Side-chain swaps in a minibinder against a VOC domain-containing protein

The target was a VOC domain-containing protein, or possibly one domain of it: MLKLKRIDNMDIVTRDVGRLVDFYHGILGLDFFLPYAPGQSWAAIDLGNLTLYVLKTELGQPAPRRAATGAQNPPGLDSIAFEVEDLDEAMAALEGKVEWVAAQIGTWRHASGTHYRFRAFYDPDGNKLFVTEPHKVPVA

The starting design was a minibinder of 71 residues: MSRAFAFVEDWDEEMLEQAIEMLVKRIEAFLERRAKSGGPLSKADLRQLDRIDRLYRIIVRAAERIERRRQ

The predicted pose of the binder on its target:
Amino acid sequence: MLKLKRIDNMDIVTRDVGRLVDFYHGILGLDFFLPYAPGQSWAAIDLGNLTLYVLKTELGQPAPRRAATGAQNPPGLDSIAFEVEDLDEAMAALEGKVEWVAAQIGTWRHASGTHYRFRAFYDPDGNKLFVTEPHKVPVA
Amino acid sequence: MSRAFAFVEDWDEEMLEQAIEMLVKRIEAFLERRAKSGGPLSKADLRQLDRIDRLYRIIVRAAERIERRRQ
Repeated sequence: MLKLKRIDNMDIVTRDVGRLVDFYHGILGLDFFLPYAPGQSWAAIDLGNLTLYVLKTELGQPAPRRAATGAQNPPGLDSIAFEVEDLDEAMAALEGKVEWVAAQIGTWRHASGTHYRFRAFYDPDGNKLFVTEPHKVPVA
Repeated sequence: MSRAFAFVEDWDEEMLEQAIEMLVKRIEAFLERRAKSGGPLSKADLRQLDRIDRLYRIIVRAAERIERRRQ
């Protein structure tokens, strides 16, 4: 019987490991899981519950960038979402440091009143990332 | 764990020492947080212990590879 325990890691390939490290570690503030030395062809970024491996490729054909709205994108993995406590604080911390996918924040809202806010941006290779608040539920 | 083992096969002693320092920092941070909380281990605590254990096993593997290359 197949029993999946957890997502152990994710890989992202890049032509420039140092540039992605500067972004994920330097701008986003994520720690390393394994030591990193400049010039290394790989990096291990700690996402808390899994590792993001950044791996060098010599191939030069990037995937097309994904739009903010998932329904406008072709099939495939779309984004990585980082949870934050407060979206306004996160956007202020990232202001001037990232390329936002759209000018406005997104909101998911259920008829019950359950909702959350989010906003998408790109890493230096054009991969789509989110900062997103936890789900907020109405008080009874 | 097998993926991380591939990355550390060629570590030198300096990289191993840096990884050990990172392990010590993770253990210290965990112990500091536990001293402040004092309660039962949370799910977040268990995840942190799992990350500590994984890093420890990677360090052991790297040390074994360095020792074999010295022979």

The site combined target strands, carrying Asp11, Trp42, Asp46 and Tyr53, with neighbouring loops, including a hydrophobic stretch from Phe32 to Pro35. The binder's first helix lay against the strand aromatics, and its second and third met the hydrophobic loop. Every structure and binding outcome here was computed, and none was measured.

The first mutant carried p.Arg51Ile in helix 3. The arginine had touched target Phe33 and Leu50, paired with Asp46, and hydrogen-bonded to Thr51 and the Leu50 backbone. Predicted binding got worse. Isoleucine kept only the Phe33 contact, suggesting that hydrophobic packing could not replace the polar network.

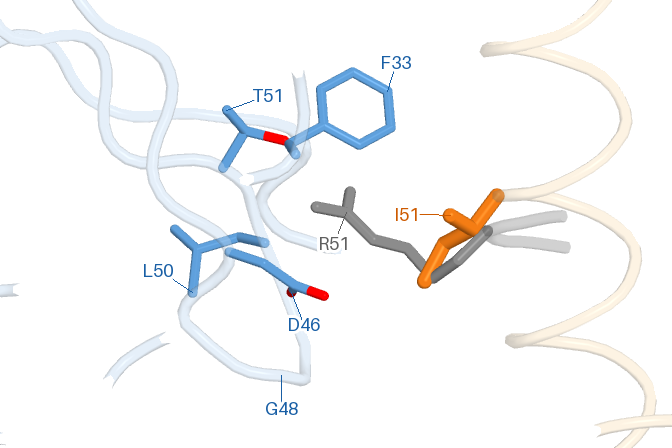
The p.Arg51Ile swap, old side chain gray and new one orange, with target Phe33, Asp46, Leu50 and Thr51 in blue. The close-ups each come from a single predicted structure, whose polar contacts are dashed; some don't hold up in repeat predictions, and the text doesn't count them.

Next, p.Arg3Ala and p.Arg26Glu replaced arginines that formed salt bridges with target Asp11 and Asp46, respectively; Arg26 also hydrogen-bonded to the target's Phe32 backbone. This mutant was predicted to bind far worse and could not be placed reliably. Glutamate might have repelled Asp46, though either swap could have done harm.

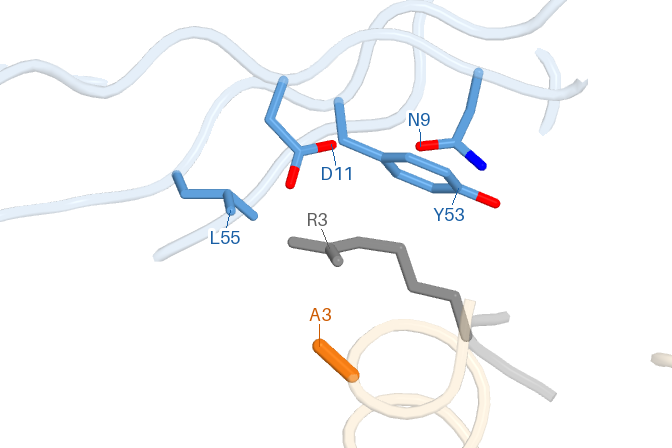
The p.Arg3Ala swap, laid onto the earlier pose, near target Asn9, Asp11 and Tyr53.

The pair p.Arg3Met and p.Ala19Ile altered the partner of target Asp11 and a helix 2 alanine resting on target Pro35. The prediction was for worse binding. Methionine lay against target Tyr53 and Leu55, and isoleucine stayed on Pro35, but binder Trp11 lost that proline. The missing salt bridge and local crowding were both plausible causes.

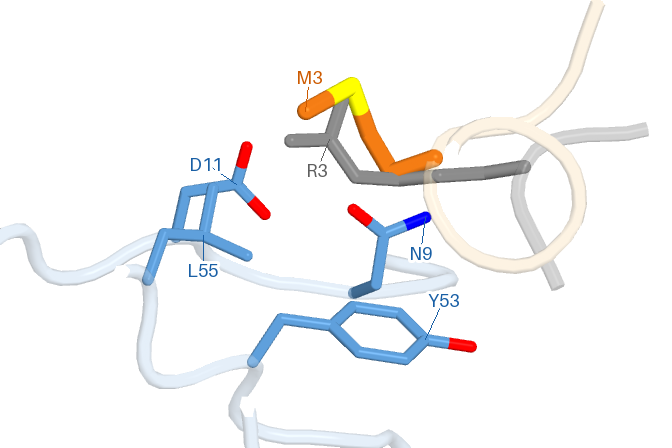
The p.Arg3Met swap beside target Asn9, Asp11, Tyr53 and Leu55.

With p.Arg26Val and p.Ile58Met, the changes fell on the arginine bonded to target Asp46 and Phe32 and on a helix 3 isoleucine touching target Phe33 and Leu34. Modelled binding was far worse, and no dependable pose emerged. Valine could not supply arginine's polar bonds, but methionine may have shared the blame.

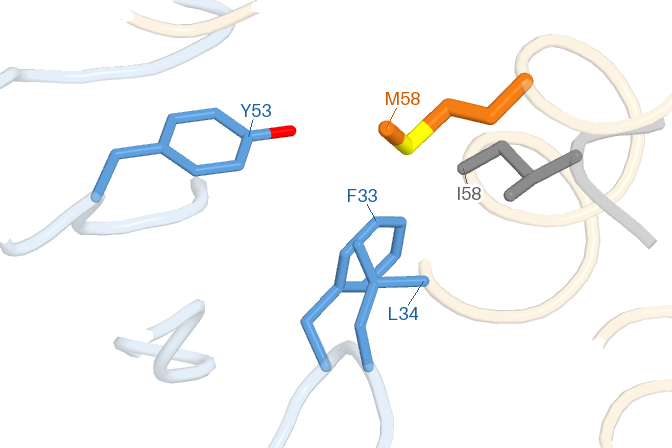
The p.Ile58Met swap with target Phe33, Leu34 and Tyr53.

On its own, p.Ala19Asn put an amide where a methyl group had met target Pro35. It was predicted to bind far worse, with its position on the target left uncertain. A larger, polar side chain probably fitted poorly against the proline ring.

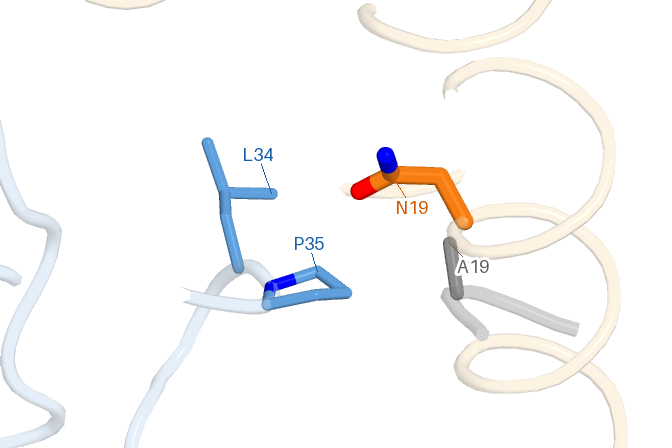
The p.Ala19Asn swap next to target Leu34 and Pro35.

Another mutant combined p.Phe7Leu and p.Met22Ile. The helix 1 phenylalanine had contacted target Trp42, Tyr53 and Leu55, while the helix 2 methionine had spanned target Phe32 through Pro35. Predicted to bind better, this became the working design. Leucine retained Trp42 and Tyr53, and isoleucine retained Leu34 and Pro35. The more compact side chains may have seated better, though their contributions could not be separated.

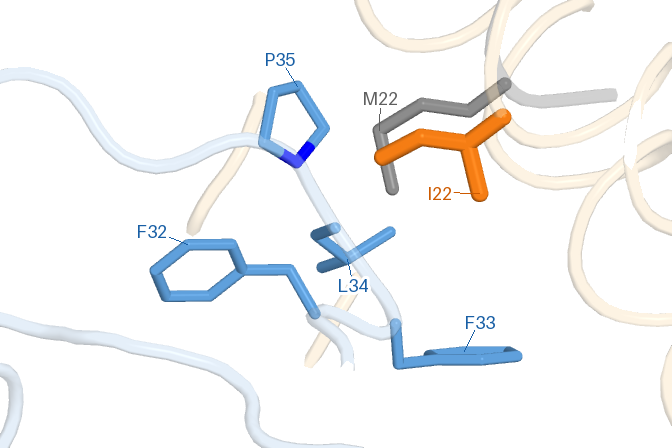
The p.Met22Ile swap along target Phe32, Phe33, Leu34 and Pro35.

On that background, p.Ile22Phe and p.Leu55Phe enlarged the isoleucine on target Leu34 and Pro35 and the binder leucine on target Phe33. Binding came out far worse in the prediction. Both rings reached Leu34 and Pro35, but binder Trp11 lost Leu34, and binder Met15 and Gln18 lost Pro35. The added bulk seemed to displace other residues from the loop.

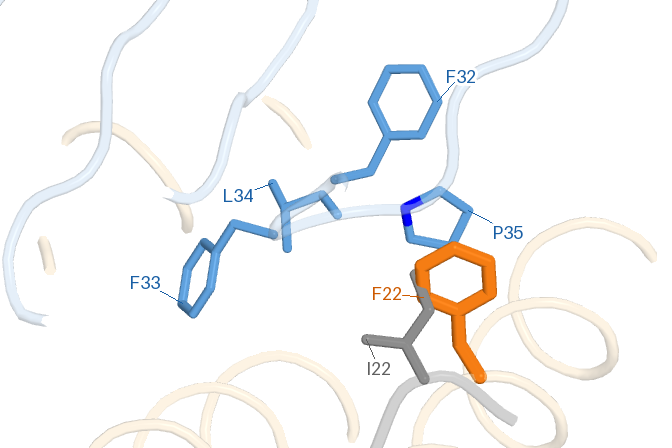
The p.Ile22Phe swap against the target stretch from Phe32 to Pro35.

The swap p.Trp11Met changed a binder loop residue that had leaned on target Leu34 and Pro35. The mutant was expected to bind worse. Methionine found no lasting contact, and although some packing appeared elsewhere, binder Arg3 lost target Asp11 and Tyr53. The broad indole may have helped position helix 1.

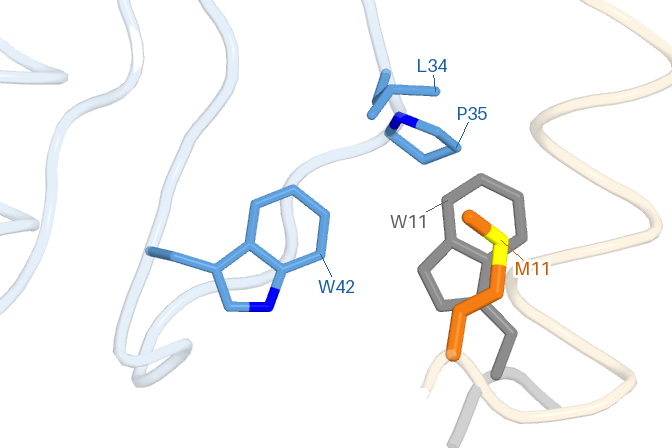
The p.Trp11Met swap near target Leu34, Pro35 and Trp42.

Together, p.Arg26Leu and p.Arg51Leu replaced both arginines that paired with target Asp46. Computed binding was far worse. Binder Leu26 made no consistent contact, and Leu51 touched only target Phe33. Leaving the aspartate without a positive partner was the likely cost.

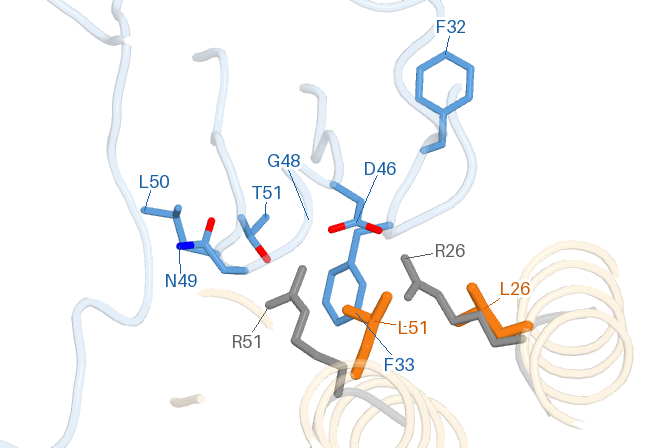
The p.Arg26Leu and p.Arg51Leu swaps around target Phe32, Phe33, Asp46 and Thr51.

Then came p.Ala19Leu with p.Asp50Glu, at the alanine on target Pro35 and a helix 3 aspartate paired with target Arg6. This mutant was predicted to bind worse, and it adopted a different pose. Leucine met target Leu34, while glutamate only grazed target Gly48 and Asn49. Bulk at position 19 could have forced the shift, as could the longer acid.

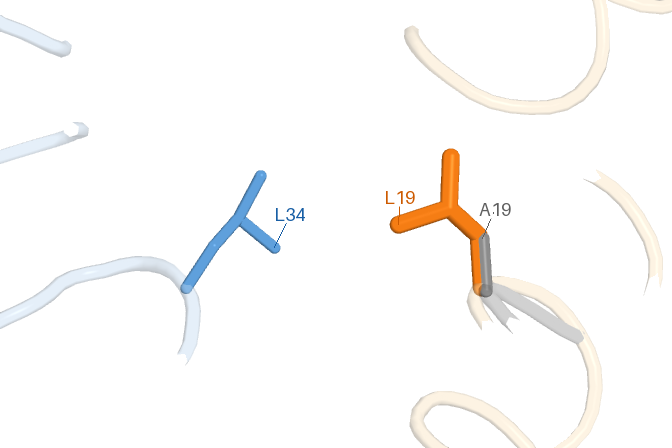
The p.Ala19Leu swap by target Leu34, with the old binder laid onto the new pose.

The swaps p.Trp11Tyr and p.Ala19Met changed residues that shared target Pro35, the tryptophan also touching Leu34. Modelled binding was worse. Tyrosine contacted target Trp42 instead, while methionine remained on Pro35. Losing tryptophan's hold on the loop may have mattered, alongside the larger residue at 19.

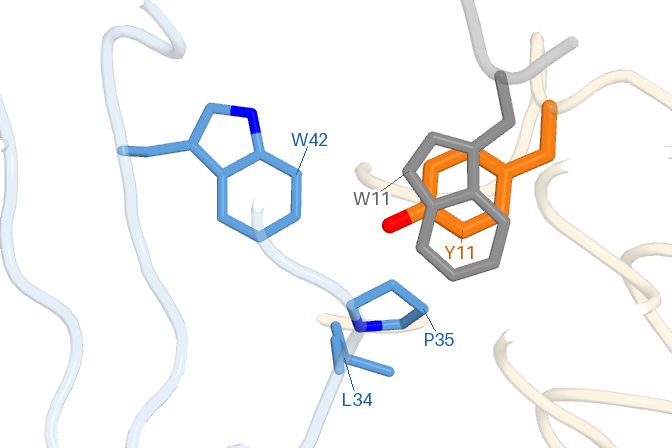
The p.Trp11Tyr swap with target Leu34, Pro35 and Trp42.

In the next mutant, p.Leu7Ile changed the leucine on target Trp42 and Tyr53, and p.Arg51Lys changed the arginine bonded to target Asp46, Leu50 and Thr51. It was predicted to bind far worse and gave no trustworthy pose. Lysine kept the charge but perhaps lacked the guanidinium group's reach and hydrogen bonding; isoleucine's branching could also have contributed.

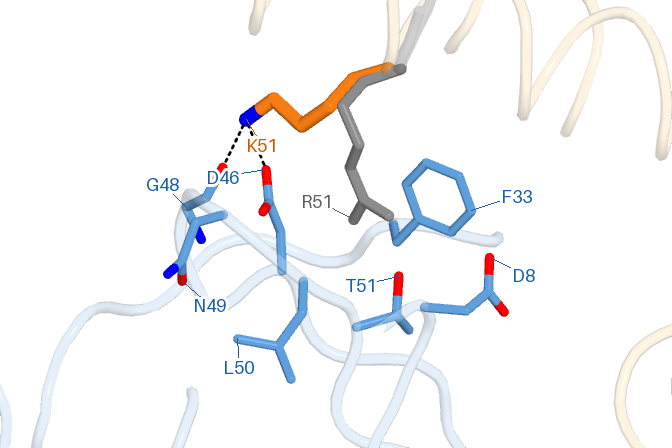
The p.Arg51Lys swap among target Phe33, Asp46, Leu50 and Thr51.

With p.Leu7Glu, an acid replaced that same leucine on target Trp42 and Tyr53. Predicted binding was essentially unchanged, and leucine stayed. Glutamate lay against Trp42 and hydrogen-bonded to it, while binder Arg3 lost its salt bridge to target Asp11. Gains and losses may have roughly cancelled.

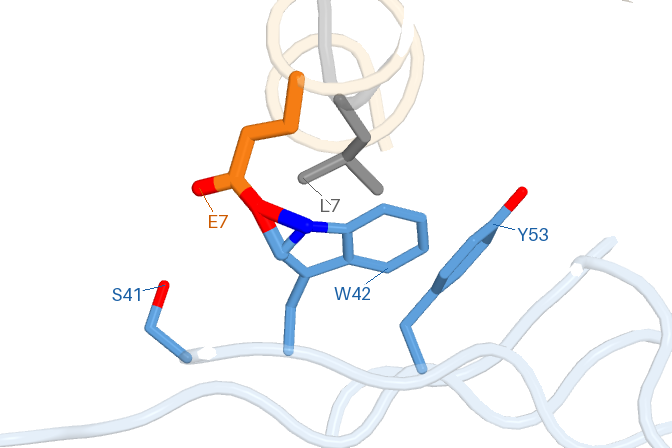
The p.Leu7Glu swap beside target Ser41, Trp42 and Tyr53.

In helix 2, p.Arg26Lys altered a partner of target Asp46, and p.Glu28Asp shortened a residue with no regular target contact. Better binding was predicted, so both entered the working design. Lysine preserved the salt bridge, and the aspartate stayed off the interface. Positive charge appeared sufficient at 26, but the contacts did not explain the gain.

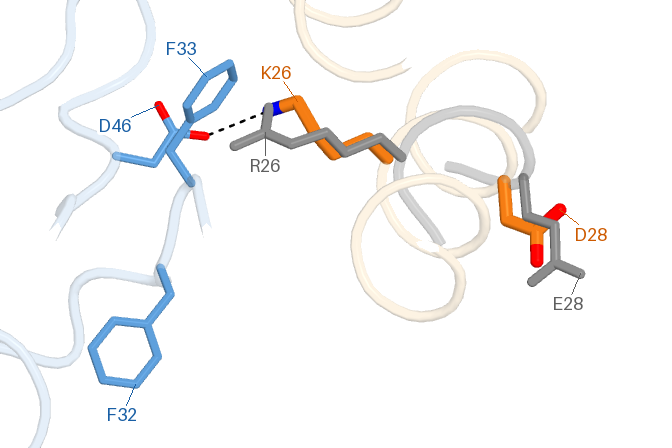
The p.Arg26Lys and p.Glu28Asp swaps, with target Phe32, Phe33 and Asp46.

The swap p.Leu7Phe, at the leucine on target Trp42 and Tyr53, came with p.Gln48Ile, at a helix 3 glutamine that brushed target Gly48. The pair was computed to bind worse. Phenylalanine regained target Leu55, while isoleucine made no stable contact. This fitted a preference for leucine over phenylalanine, although losing the glutamine could equally have been responsible.

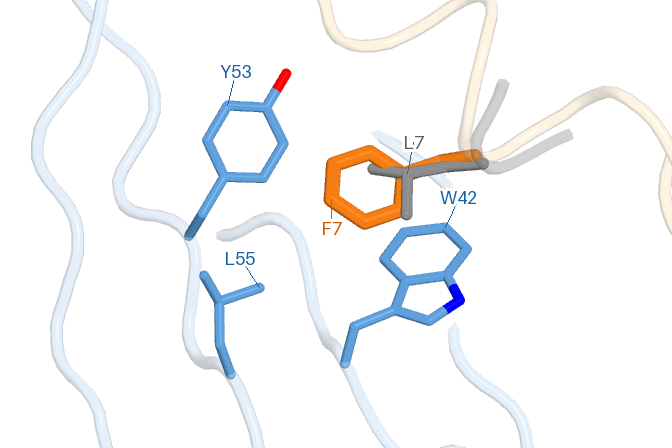
The p.Leu7Phe swap against target Trp42, Tyr53 and Leu55.

In helix 1, p.Ala6Arg replaced an alanine with no persistent target contact. The mutant was predicted to bind better and became the working design. The arginine made no steady contact either, but binder Arg3 gained a hydrogen bond to target Asn9, binder Met15 reached target Ala37, and binder Arg47 paired with target Asp8. The effect was presumably indirect, perhaps through added positive charge near a site rich in aspartates.

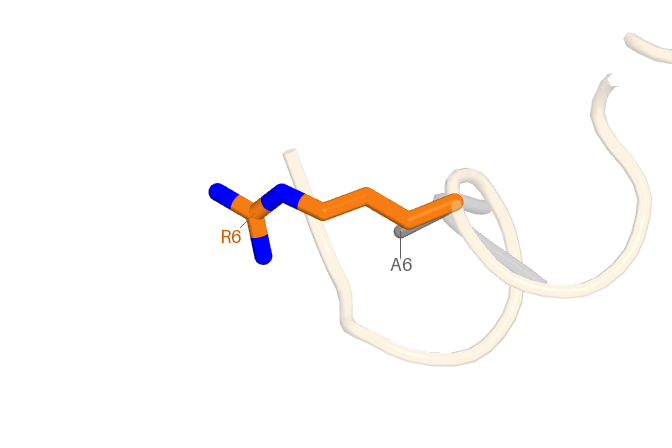
The p.Ala6Arg swap, with no target residue near enough to be drawn.

That mutant was the best overall, carrying p.Ala6Arg, p.Phe7Leu, p.Met22Ile, p.Arg26Lys and p.Glu28Asp. Its interface was modelled with confidence, and it was predicted to bind far better than the start.

Its sequence was: MSRAFRLVEDWDEEMLEQAIEILVKKIDAFLERRAKSGGPLSKADLRQLDRIDRLYRIIVRAAERIERRRQ

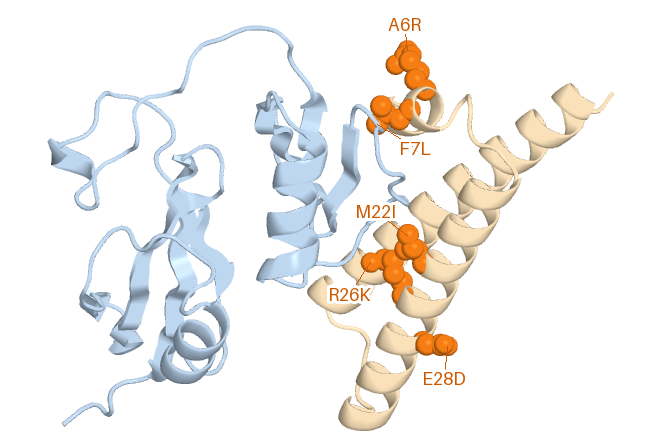
The final complex, target pale blue and binder pale orange, with side chains that differ from the start as orange spheres.

The predictions favored positive charges facing the target's aspartates. Target Asp46 was best served by arginine at binder position 51, which also hydrogen-bonded to the nearby backbone and Thr51, and by lysine or arginine at 26. Binder Arg3 paired with target Asp11, binder Lys25 with Asp31, and binder Arg47 and Arg54 with Asp8. Arginine at binder position 6 helped without a contact of its own.

Around the target's Phe32 to Pro35 loop, the favored binder had tryptophan at 11, a small alanine at 19, and aliphatic side chains at 22, 55 and 58. Position 7, against target Trp42, accepted leucine or glutamate. The predictions argued against removing the charges around Asp46, replacing the tryptophan, enlarging residue 19 or making it polar, and putting aromatic rings at both 22 and 55, though several of these lessons rested on paired swaps.